# Shaping a minibinder for glycyl-tRNA synthetase subunit alpha

The target is glycyl-tRNA synthetase subunit alpha from Pseudomonadota, possibly just one domain of it.

Target sequence: MNYWLVGATRGGEEEILDSFIEKGYWYCWDSKDYKPNPEGFSGGNSIIRQQNSFRKIKKGDRIAVKRLQGQGSKMMDILAIGIARTDADENEWRVYIDWIAISPNLLEKDEFKKLDKLPNIVFPSTREIEIGECRASIHGPYKLEENKEWIPKVFFI

Starting minibinder: MTPVEKAKEETEKILKAFRKDLMENLDKLEKHQKEGASKKKKKKVLYQIEDDVFDFKENIKMVVEELIEALEQ

Predicted complex (target, then binder):
Amino acid sequence: MNYWLVGATRGGEEEILDSFIEKGYWYCWDSKDYKPNPEGFSGGNSIIRQQNSFRKIKKGDRIAVKRLQGQGSKMMDILAIGIARTDADENEWRVYIDWIAISPNLLEKDEFKKLDKLPNIVFPSTREIEIGECRASIHGPYKLEENKEWIPKVFFI
Amino acid sequence: MTPVEKAKEETEKILKAFRKDLMENLDKLEKHQKEGASKKKKKKVLYQIEDDVFDFKENIKMVVEELIEALEQ
């Protein structure tokens, strides 16, 4: 079983997590934005790494949505926890998710209050963690045995 | 294609991407030094270079892992 940290912001500014929770999936990028030859672009190795990471997501893996607290911050907010229902789909570049937990501060926002499908569990309090340079849309795979200092704090409910 | 041929092809893509990213960031750092840019501005580019190295290492590691798995079949 692998653990994953993912983003839910479009272009670093527009949050789309409410849509992901409502529809039961996550994607790193819209399928129309897929770059088949990333090595020719600035940031090509980051794109290659993220595509390679995405391909490794398997059914049953744990996914946590993170958000950087501010430009240049080392602190990440943890917004939601989900379980992959499927392996990564390379045709649509998405993973179908059972969203199981959500941060309480999101339930104060109108876009989340309006949802018919909310995760069954709310964190007892907001979660934040210092995890170095985790700014890309996907980071992992992480194994529990190598990451005991932070995975329980993020993922254990 | 053979597992080794696939590994070679992916390695070439990774090397091309790494050279491009690293050289672009080194050029940016050189420009900052010539312009007398702040220590903070230069440090931001150094962090981007660290990210370039991290991404490169992870990509190569995955190529090798997939090659090993394919050859153990």
């Amino acid at each position: 079983m692998n653990y994953w940290l993912v983003g839910a912001t479009r272009g670093g500014e527009e949050e789309i997590l409410d849509s992901f929770i409502e529809k039961g999936y996550w994607y790193c990028w819209d399928s129309k934005d897929y770059k088949p030859n990333p090595e020719g672009f600035s940031g090509g190795n980051s794109i290659i790494r993220q595509q390679n990471s995405f391909r490794k997501i398997k059914k049953g893996d744990r996914i946590a949505v993170k958000r950087l607290q501010g430009q240049g911050s080392k602190m990440m907010d943890i917004l939601a926890i989900g379980i992959a229902r499927t392996d990564a789909d390379e045709n649509e570049w998405r993973v179908y998710i059972d969203w199981i937990a959500i941060s309480p501060n999101l339930l104060e926002k109108d876009e989340f209050k309006k949802l018919d499908k909310l995760p069954n569990i709310v964190f007892p309090s907001t979660r934040e963690i210092e995890i170095g340079e985790c700014r890309a849309s996907i980071h992992g795979p992480y194994k529990l045995e190598e990451n005991k200092e932070w995975i329980p704090k993020v993922f254990f409910i | 294609m053979t597992p080794v041929e696939k590994a070679k092809e992916e390695t070439e893509k990774i090397l091309k991407a790494f050279r491009k990213d690293l050289m672009e960031n080194l050029d940016k750092l050189e420009k900052h030094q010539k312009e007398g840019a702040s220590k903070k501005k230069k440090k931001k580019v150094l962090y981007q270079i660290e990210d370039d190295v991290f991404d490169f290492k992870e990509n190569i590691k995955m190529v090798v892992e997939e090659l090993i798995e394919a050859l153990e079949q």

All structures and binding outcomes here are computed predictions, not measurements.

## The first helix near target E39

Step 1 makes K13L in the binder's first helix, where the lysine rests against target E39. The variant is predicted to bind more tightly than the starting design and becomes the running best. L13 keeps that contact and adds target P38 and I48, although binder A17 and K20 lose some contacts. Leucine probably suits these nonpolar neighbours better than a charged lysine does.

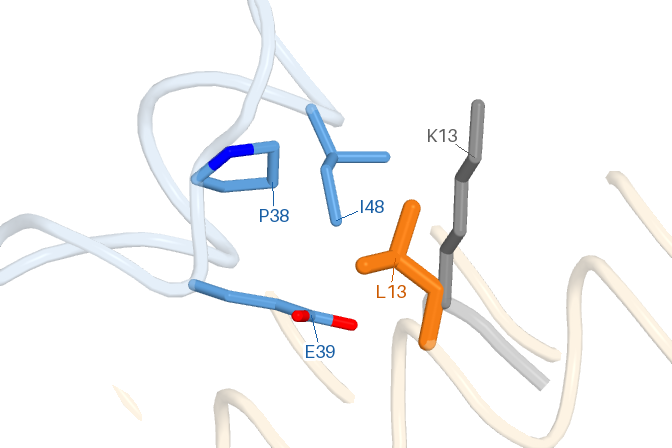
K13L beside target P38, E39 and I48, with the old side chain gray, the new one orange and target residues blue. Throughout, dashed lines are the polar contacts of just the one model drawn; the discussion ignores those that don't recur across predictions.

## Around target N45, R49 and R135

Step 2 makes D51W and F54W in the second helix, where D51 forms a salt bridge with target R135 and F54 lies against target R49. The variant behaves as a weaker binder in the prediction. W51 meets target E133 and R135, and W54 stays on target R49, but the salt bridge disappears, as do first-helix contacts from L13 to target I48 and I14 to target N45. Lost charge pairing or added bulk could be responsible.

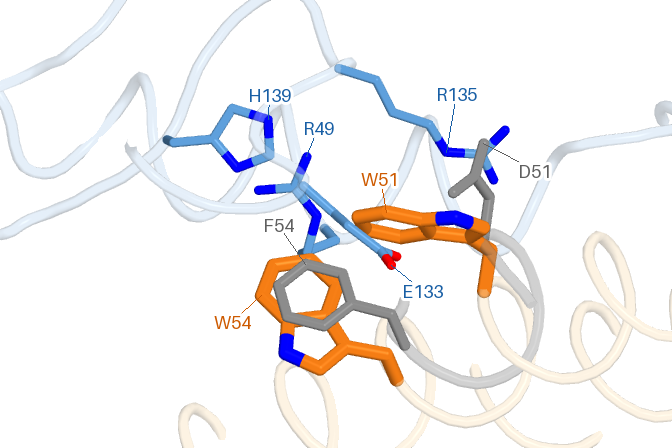
D51W and F54W with target R49, E133, R135 and H139.

Step 3 pairs K44R with E58Y. K44 grazes target Q71, while E58 leans on target R49. The pair appears detrimental to predicted binding. R44 has no lasting partner, and Y58 keeps target R49 while adding hydrogen bonds to target S53 and the backbone of target G140. These contacts do not explain the decline.

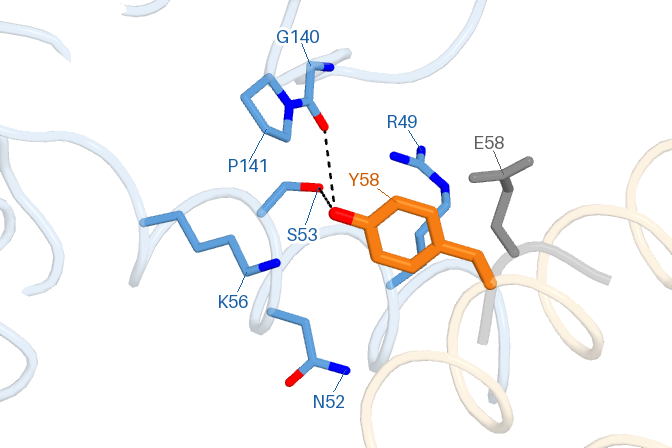
E58Y with nearby target residues, including R49, S53 and G140.

Step 4 combines I14Q and F54K. I14 makes a backbone hydrogen bond to target N45, and F54 touches target R49. The modelled complex is less tightly bound than the running best. Q14 exchanges its bond for contact with target I48, which binder L13 loses, and K54 finds no stable partner. A lysine may be repelled by the target's arginine, though either mutation could carry the cost.

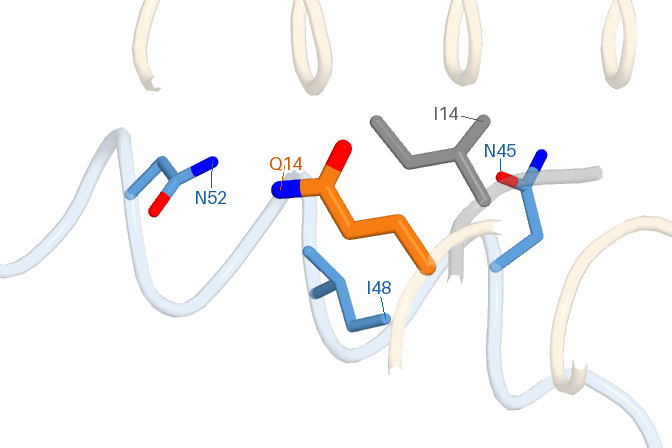
I14Q beside target N45, I48 and N52.

Step 5 makes Y47L alone, at a tyrosine that only brushes target R135. In the prediction, the variant behaves much like the running best, and it is not kept. L47 skims target E133 and R135, suggesting that neither side chain contributes much in this design.

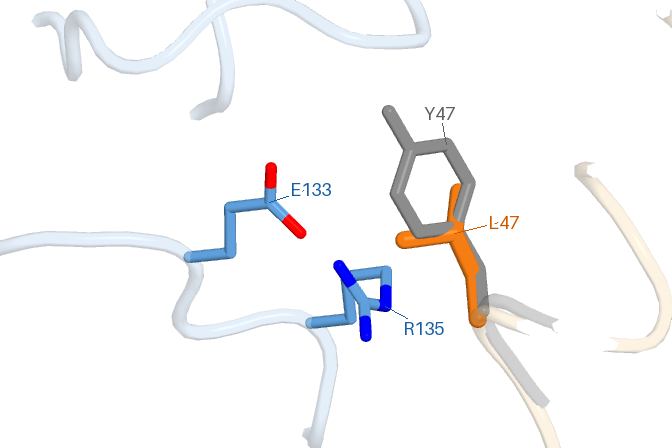
Y47L beside target E133 and R135.

## The target's P38 to G43 loop and the adjoining helix

Step 6 introduces A17L and E66Q. A17 sits against target G44, and E66 has no regular target contact. Together they appear beneficial to predicted binding, and both join K13L in the running best. L17 reaches target P38 and E39 as well as G44, and binder Y47 settles against target R135, while Q66 stays free. The larger leucine plausibly fills space along the loop, but its effect is not isolated.

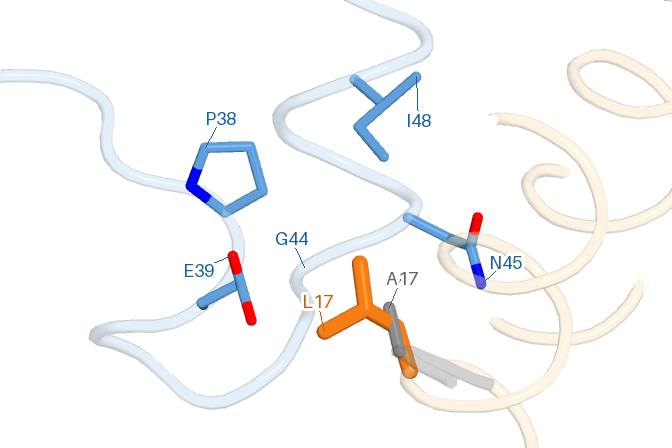
A17L among target P38, E39, G44, N45 and I48.

Step 7 makes L17G and F54Q, replacing the leucine on target P38, E39 and G44 and the ring on target R49. The complex is predicted to hold far less tightly than the running best. G17 only grazes target N45, and Q54 makes no lasting contact. Both sites lose nonpolar surface, and glycine may also loosen the first helix.

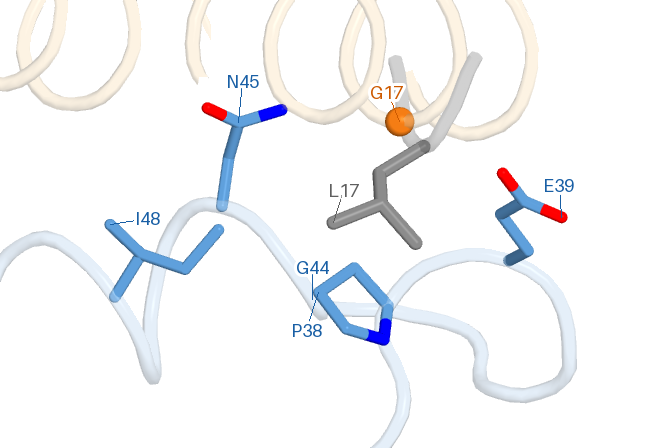
L17G among target P38, E39, G44, N45 and I48.

Step 8 pairs the same loop-facing mutation, L17G, with N59D. N59 hydrogen-bonds to target N45 and to the backbone at target N45 and R49, while nestling against target I48 and R49. The variant is modelled as a severely compromised binder. No reliable bound arrangement emerges. Aspartate lacks the amide NH₂ with which asparagine donates hydrogen bonds, which may compound the loss of the leucine.

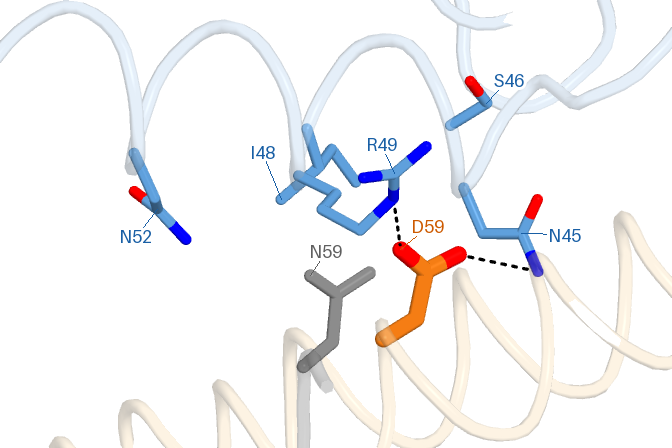
N59D with target N45, S46, I48, R49 and N52.

Step 9 makes F54V and D55L. F54 lies on target R49, while D55 touches target N45, S46 and R49, with a hydrogen bond to the serine and a salt bridge to the arginine. The pair appears strongly detrimental to computed binding. V54 loses contact, and L55 keeps its neighbours but neither polar bond. Binder D51 and N59 also lose polar contacts, and a new salt bridge from binder E58 to target R49 evidently cannot compensate. Filling this polar site is probably not enough without matching its chemistry.

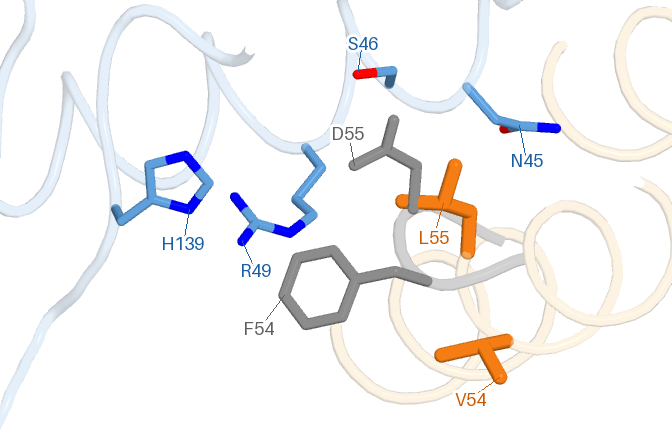
F54V and D55L with target N45, S46, R49 and H139.

Step 10 combines D21V and N59D. D21 touches target S42 and hydrogen-bonds to the backbone of target G43 and G44, while N59 bonds to target N45 and R49. Predicted binding is far weaker than for the running best. The binder cannot be placed with confidence, so the reason is inferred from chemistry: valine's side chain cannot accept hydrogen bonds, and charged aspartate's cannot donate them.

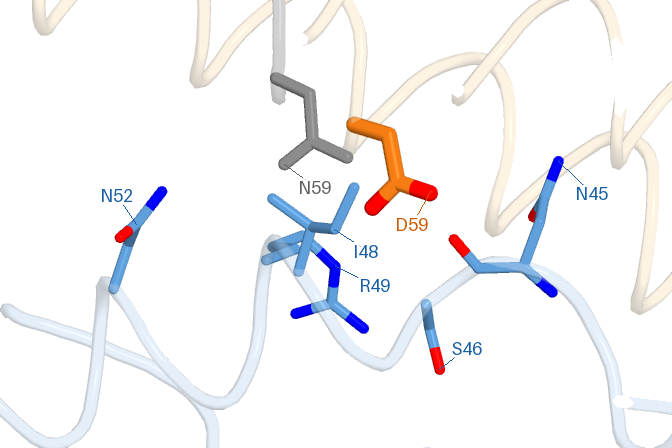
N59D beside target N45, S46, I48, R49 and N52.

## The margins and centre of the two-helix face

Step 11 makes R19K and K42I, at positions with no persistent target contact. The variant is modelled as about equivalent to the running best, which stays unchanged. Neither new residue engages the target, which probably explains the tolerance.

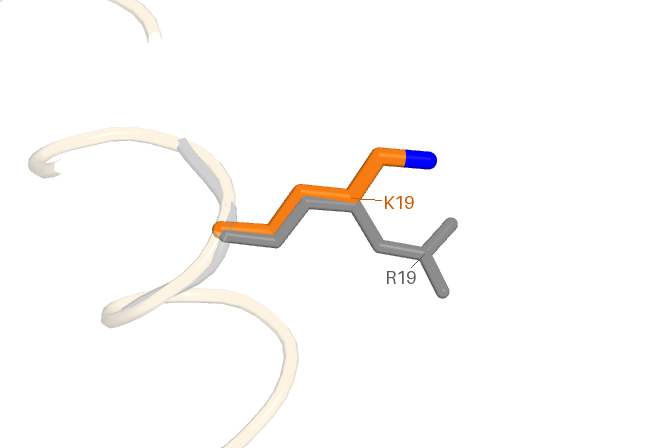
R19K, with no target residue near enough to draw.

Step 12 makes E10L and L17A. E10 has no steady partner, whereas L17 covers target P38, E39 and G44. The pair appears harmful to predicted binding. L10 remains unengaged, and A17 touches only target G44 and N45. This fits the idea that position 17 needs enough side chain to reach the loop, although E10L may also matter.

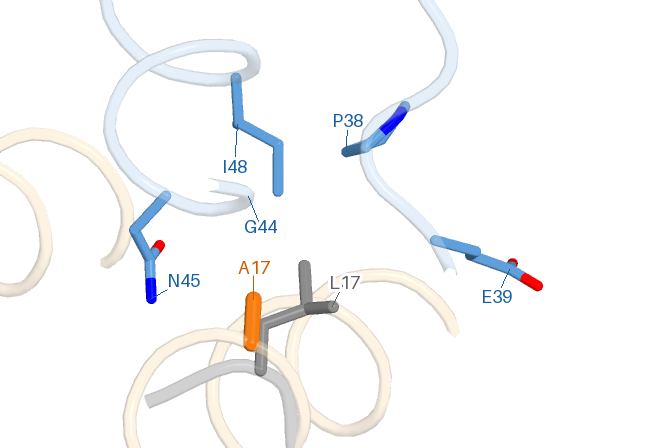
L17A among target P38, E39, G44, N45 and I48.

Step 13 makes M62D, where methionine lies against target N52 and K56. The variant is expected to bind about as tightly as the running best and is not carried forward. D62 hydrogen-bonds to target N52 and forms a salt bridge with target K56. These bonds may simply offset the lost packing and the cost of taking a charge partly out of water.

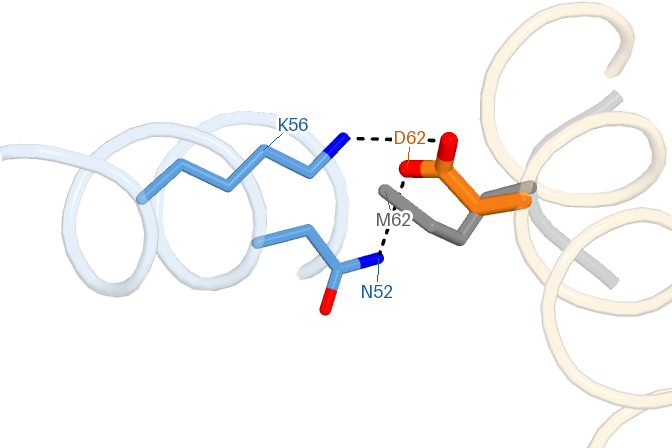
M62D beside target N52 and K56.

Step 14 pairs D55G with F56N. D55 bonds to target S46 and R49, and F56 lightly touches target N45. The variant behaves as a much poorer binder in the prediction. It has no dependable bound structure. Glycine removes the carboxylate, and both replacements may destabilize the second helix.

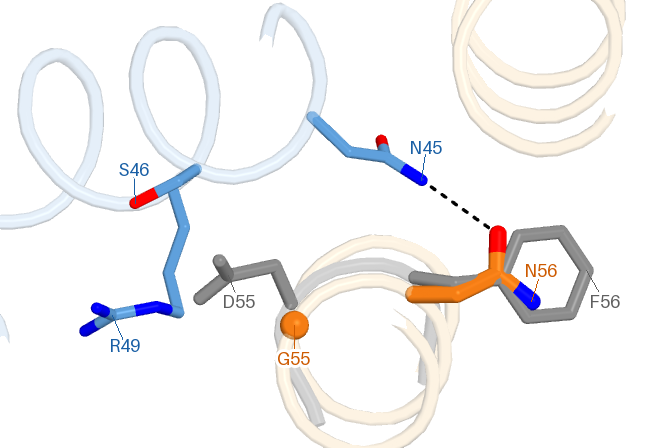
D55G and F56N with target N45, S46 and R49.

Step 15 makes N59D and Q66M. N59 sits among target N45, I48 and R49, while Q66 has no lasting contact. The mutations appear highly detrimental to modelled binding. The binder's placement is again uncertain. N59D is never tested alone, but the same result with different companion mutations points toward a need for the amide.

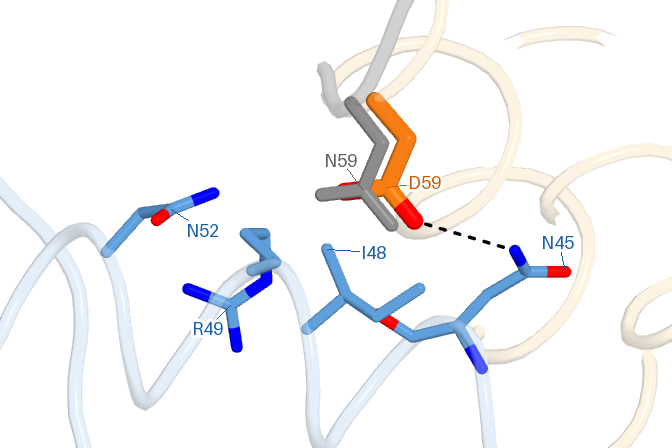
N59D with target N45, I48, R49 and N52.

Step 16 combines I14H and D55L, at the backbone hydrogen bond to target N45 and the polar bonds to target S46 and R49, respectively. The computed complex is far less tightly bound than the running best. Its geometry is too uncertain to assign contacts. Losing D55 is a likely cause, as in steps 9 and 14, though histidine may also fit poorly at position 14.

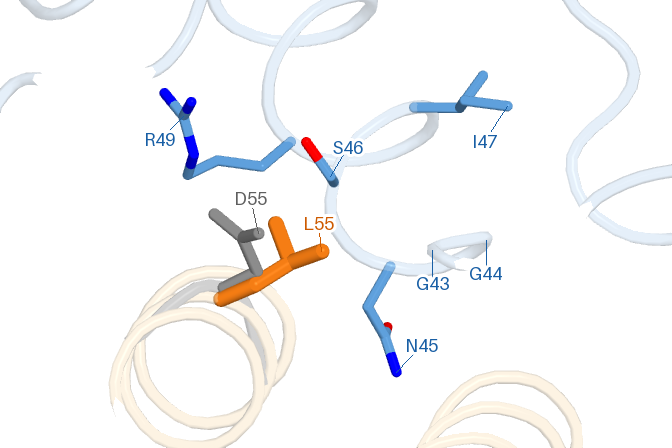
D55L laid onto the earlier design's pose, near target residues including N45, S46 and R49.

## The loops at target S42 and R135

Step 17 makes E24H and Y47L. E24 brushes target S42, and Y47 now rests on target G72 and R135. The variant behaves as an improved binder in the prediction, and both mutations enter the running best. H24 has no stable contact, and L47 retains target R135. Binder K20 gains hydrogen bonds to the backbone of target G40 and F41, while binder L17 loses target E39. The new bonds may explain the gain. Y47L alone is neutral in step 5, but in a different background, so neither mutation can take sole credit.

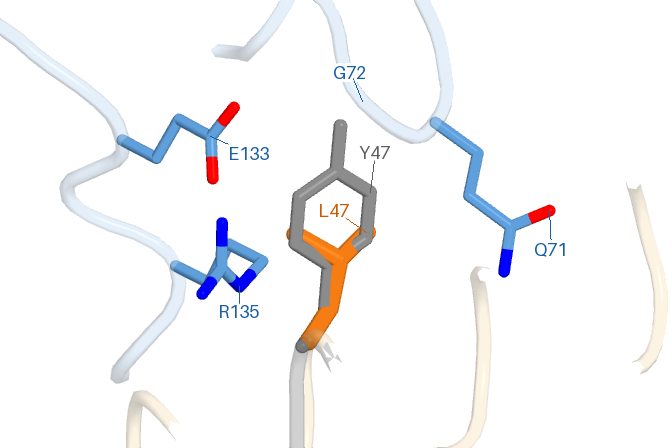
Y47L with target Q71, G72, E133 and R135.

Step 18 makes D21N, at the aspartate that touches target S42 and bonds to the backbone of target G43 and G44. It appears largely inconsequential for predicted binding and is not kept. N21 retains only the bond to target G43, and binder K20 loses its loop bonds. An amide may be an adequate acceptor here, and the result cautions against crediting K20 too heavily in step 17.

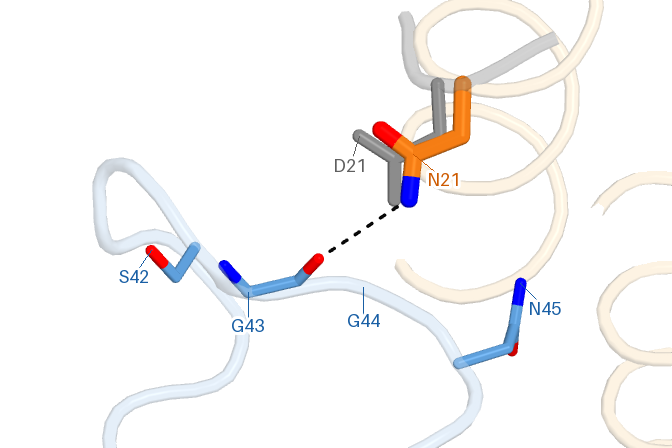
D21N beside target S42, G43, G44 and N45.

## The whole interface

The best design comes from step 17 and carries K13L, A17L, E24H, Y47L and E66Q. It is predicted to bind far better than the start, with a confidently modelled interface.

Final sequence: MTPVEKAKEETELILKLFRKDLMHNLDKLEKHQKEGASKKKKKKVLLQIEDDVFDFKENIKMVVEQLIEALEQ

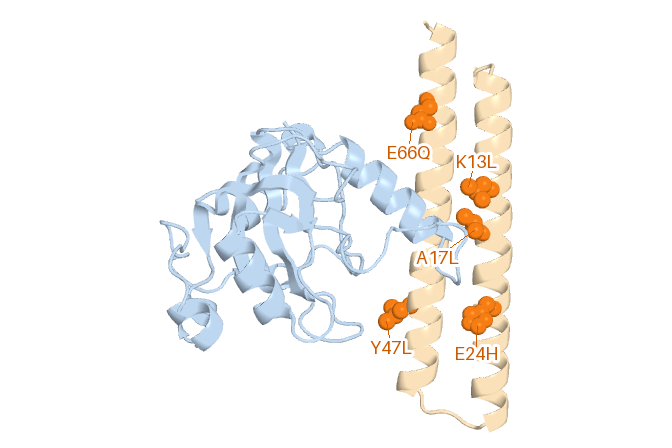
The final complex, with the target pale blue, the binder pale orange and side chains that differ from the start as orange spheres.

On the binder's second helix, the predictions favor a polar centre: aspartate at 55 to pair with target R49, and asparagine at 59 to bond with target N45 and the nearby backbone. They also support keeping F54 on target R49 and D51 opposite target R135, although the evidence for all four comes from paired mutations.

On the first helix, they favor leucines at 13 and 17 against the patch formed by target P38, E39, G44 and I48, with isoleucine retained at 14 and a hydrogen-bond acceptor at 21. Elsewhere, binder position 47 accepts leucine or tyrosine, and 62 accepts methionine or aspartate.

The changes to avoid are those found in variants predicted to be weaker: shrinking L17, replacing D55 with leucine or glycine, making position 59 acidic, or adding large aromatic residues at 51, 54 and 58.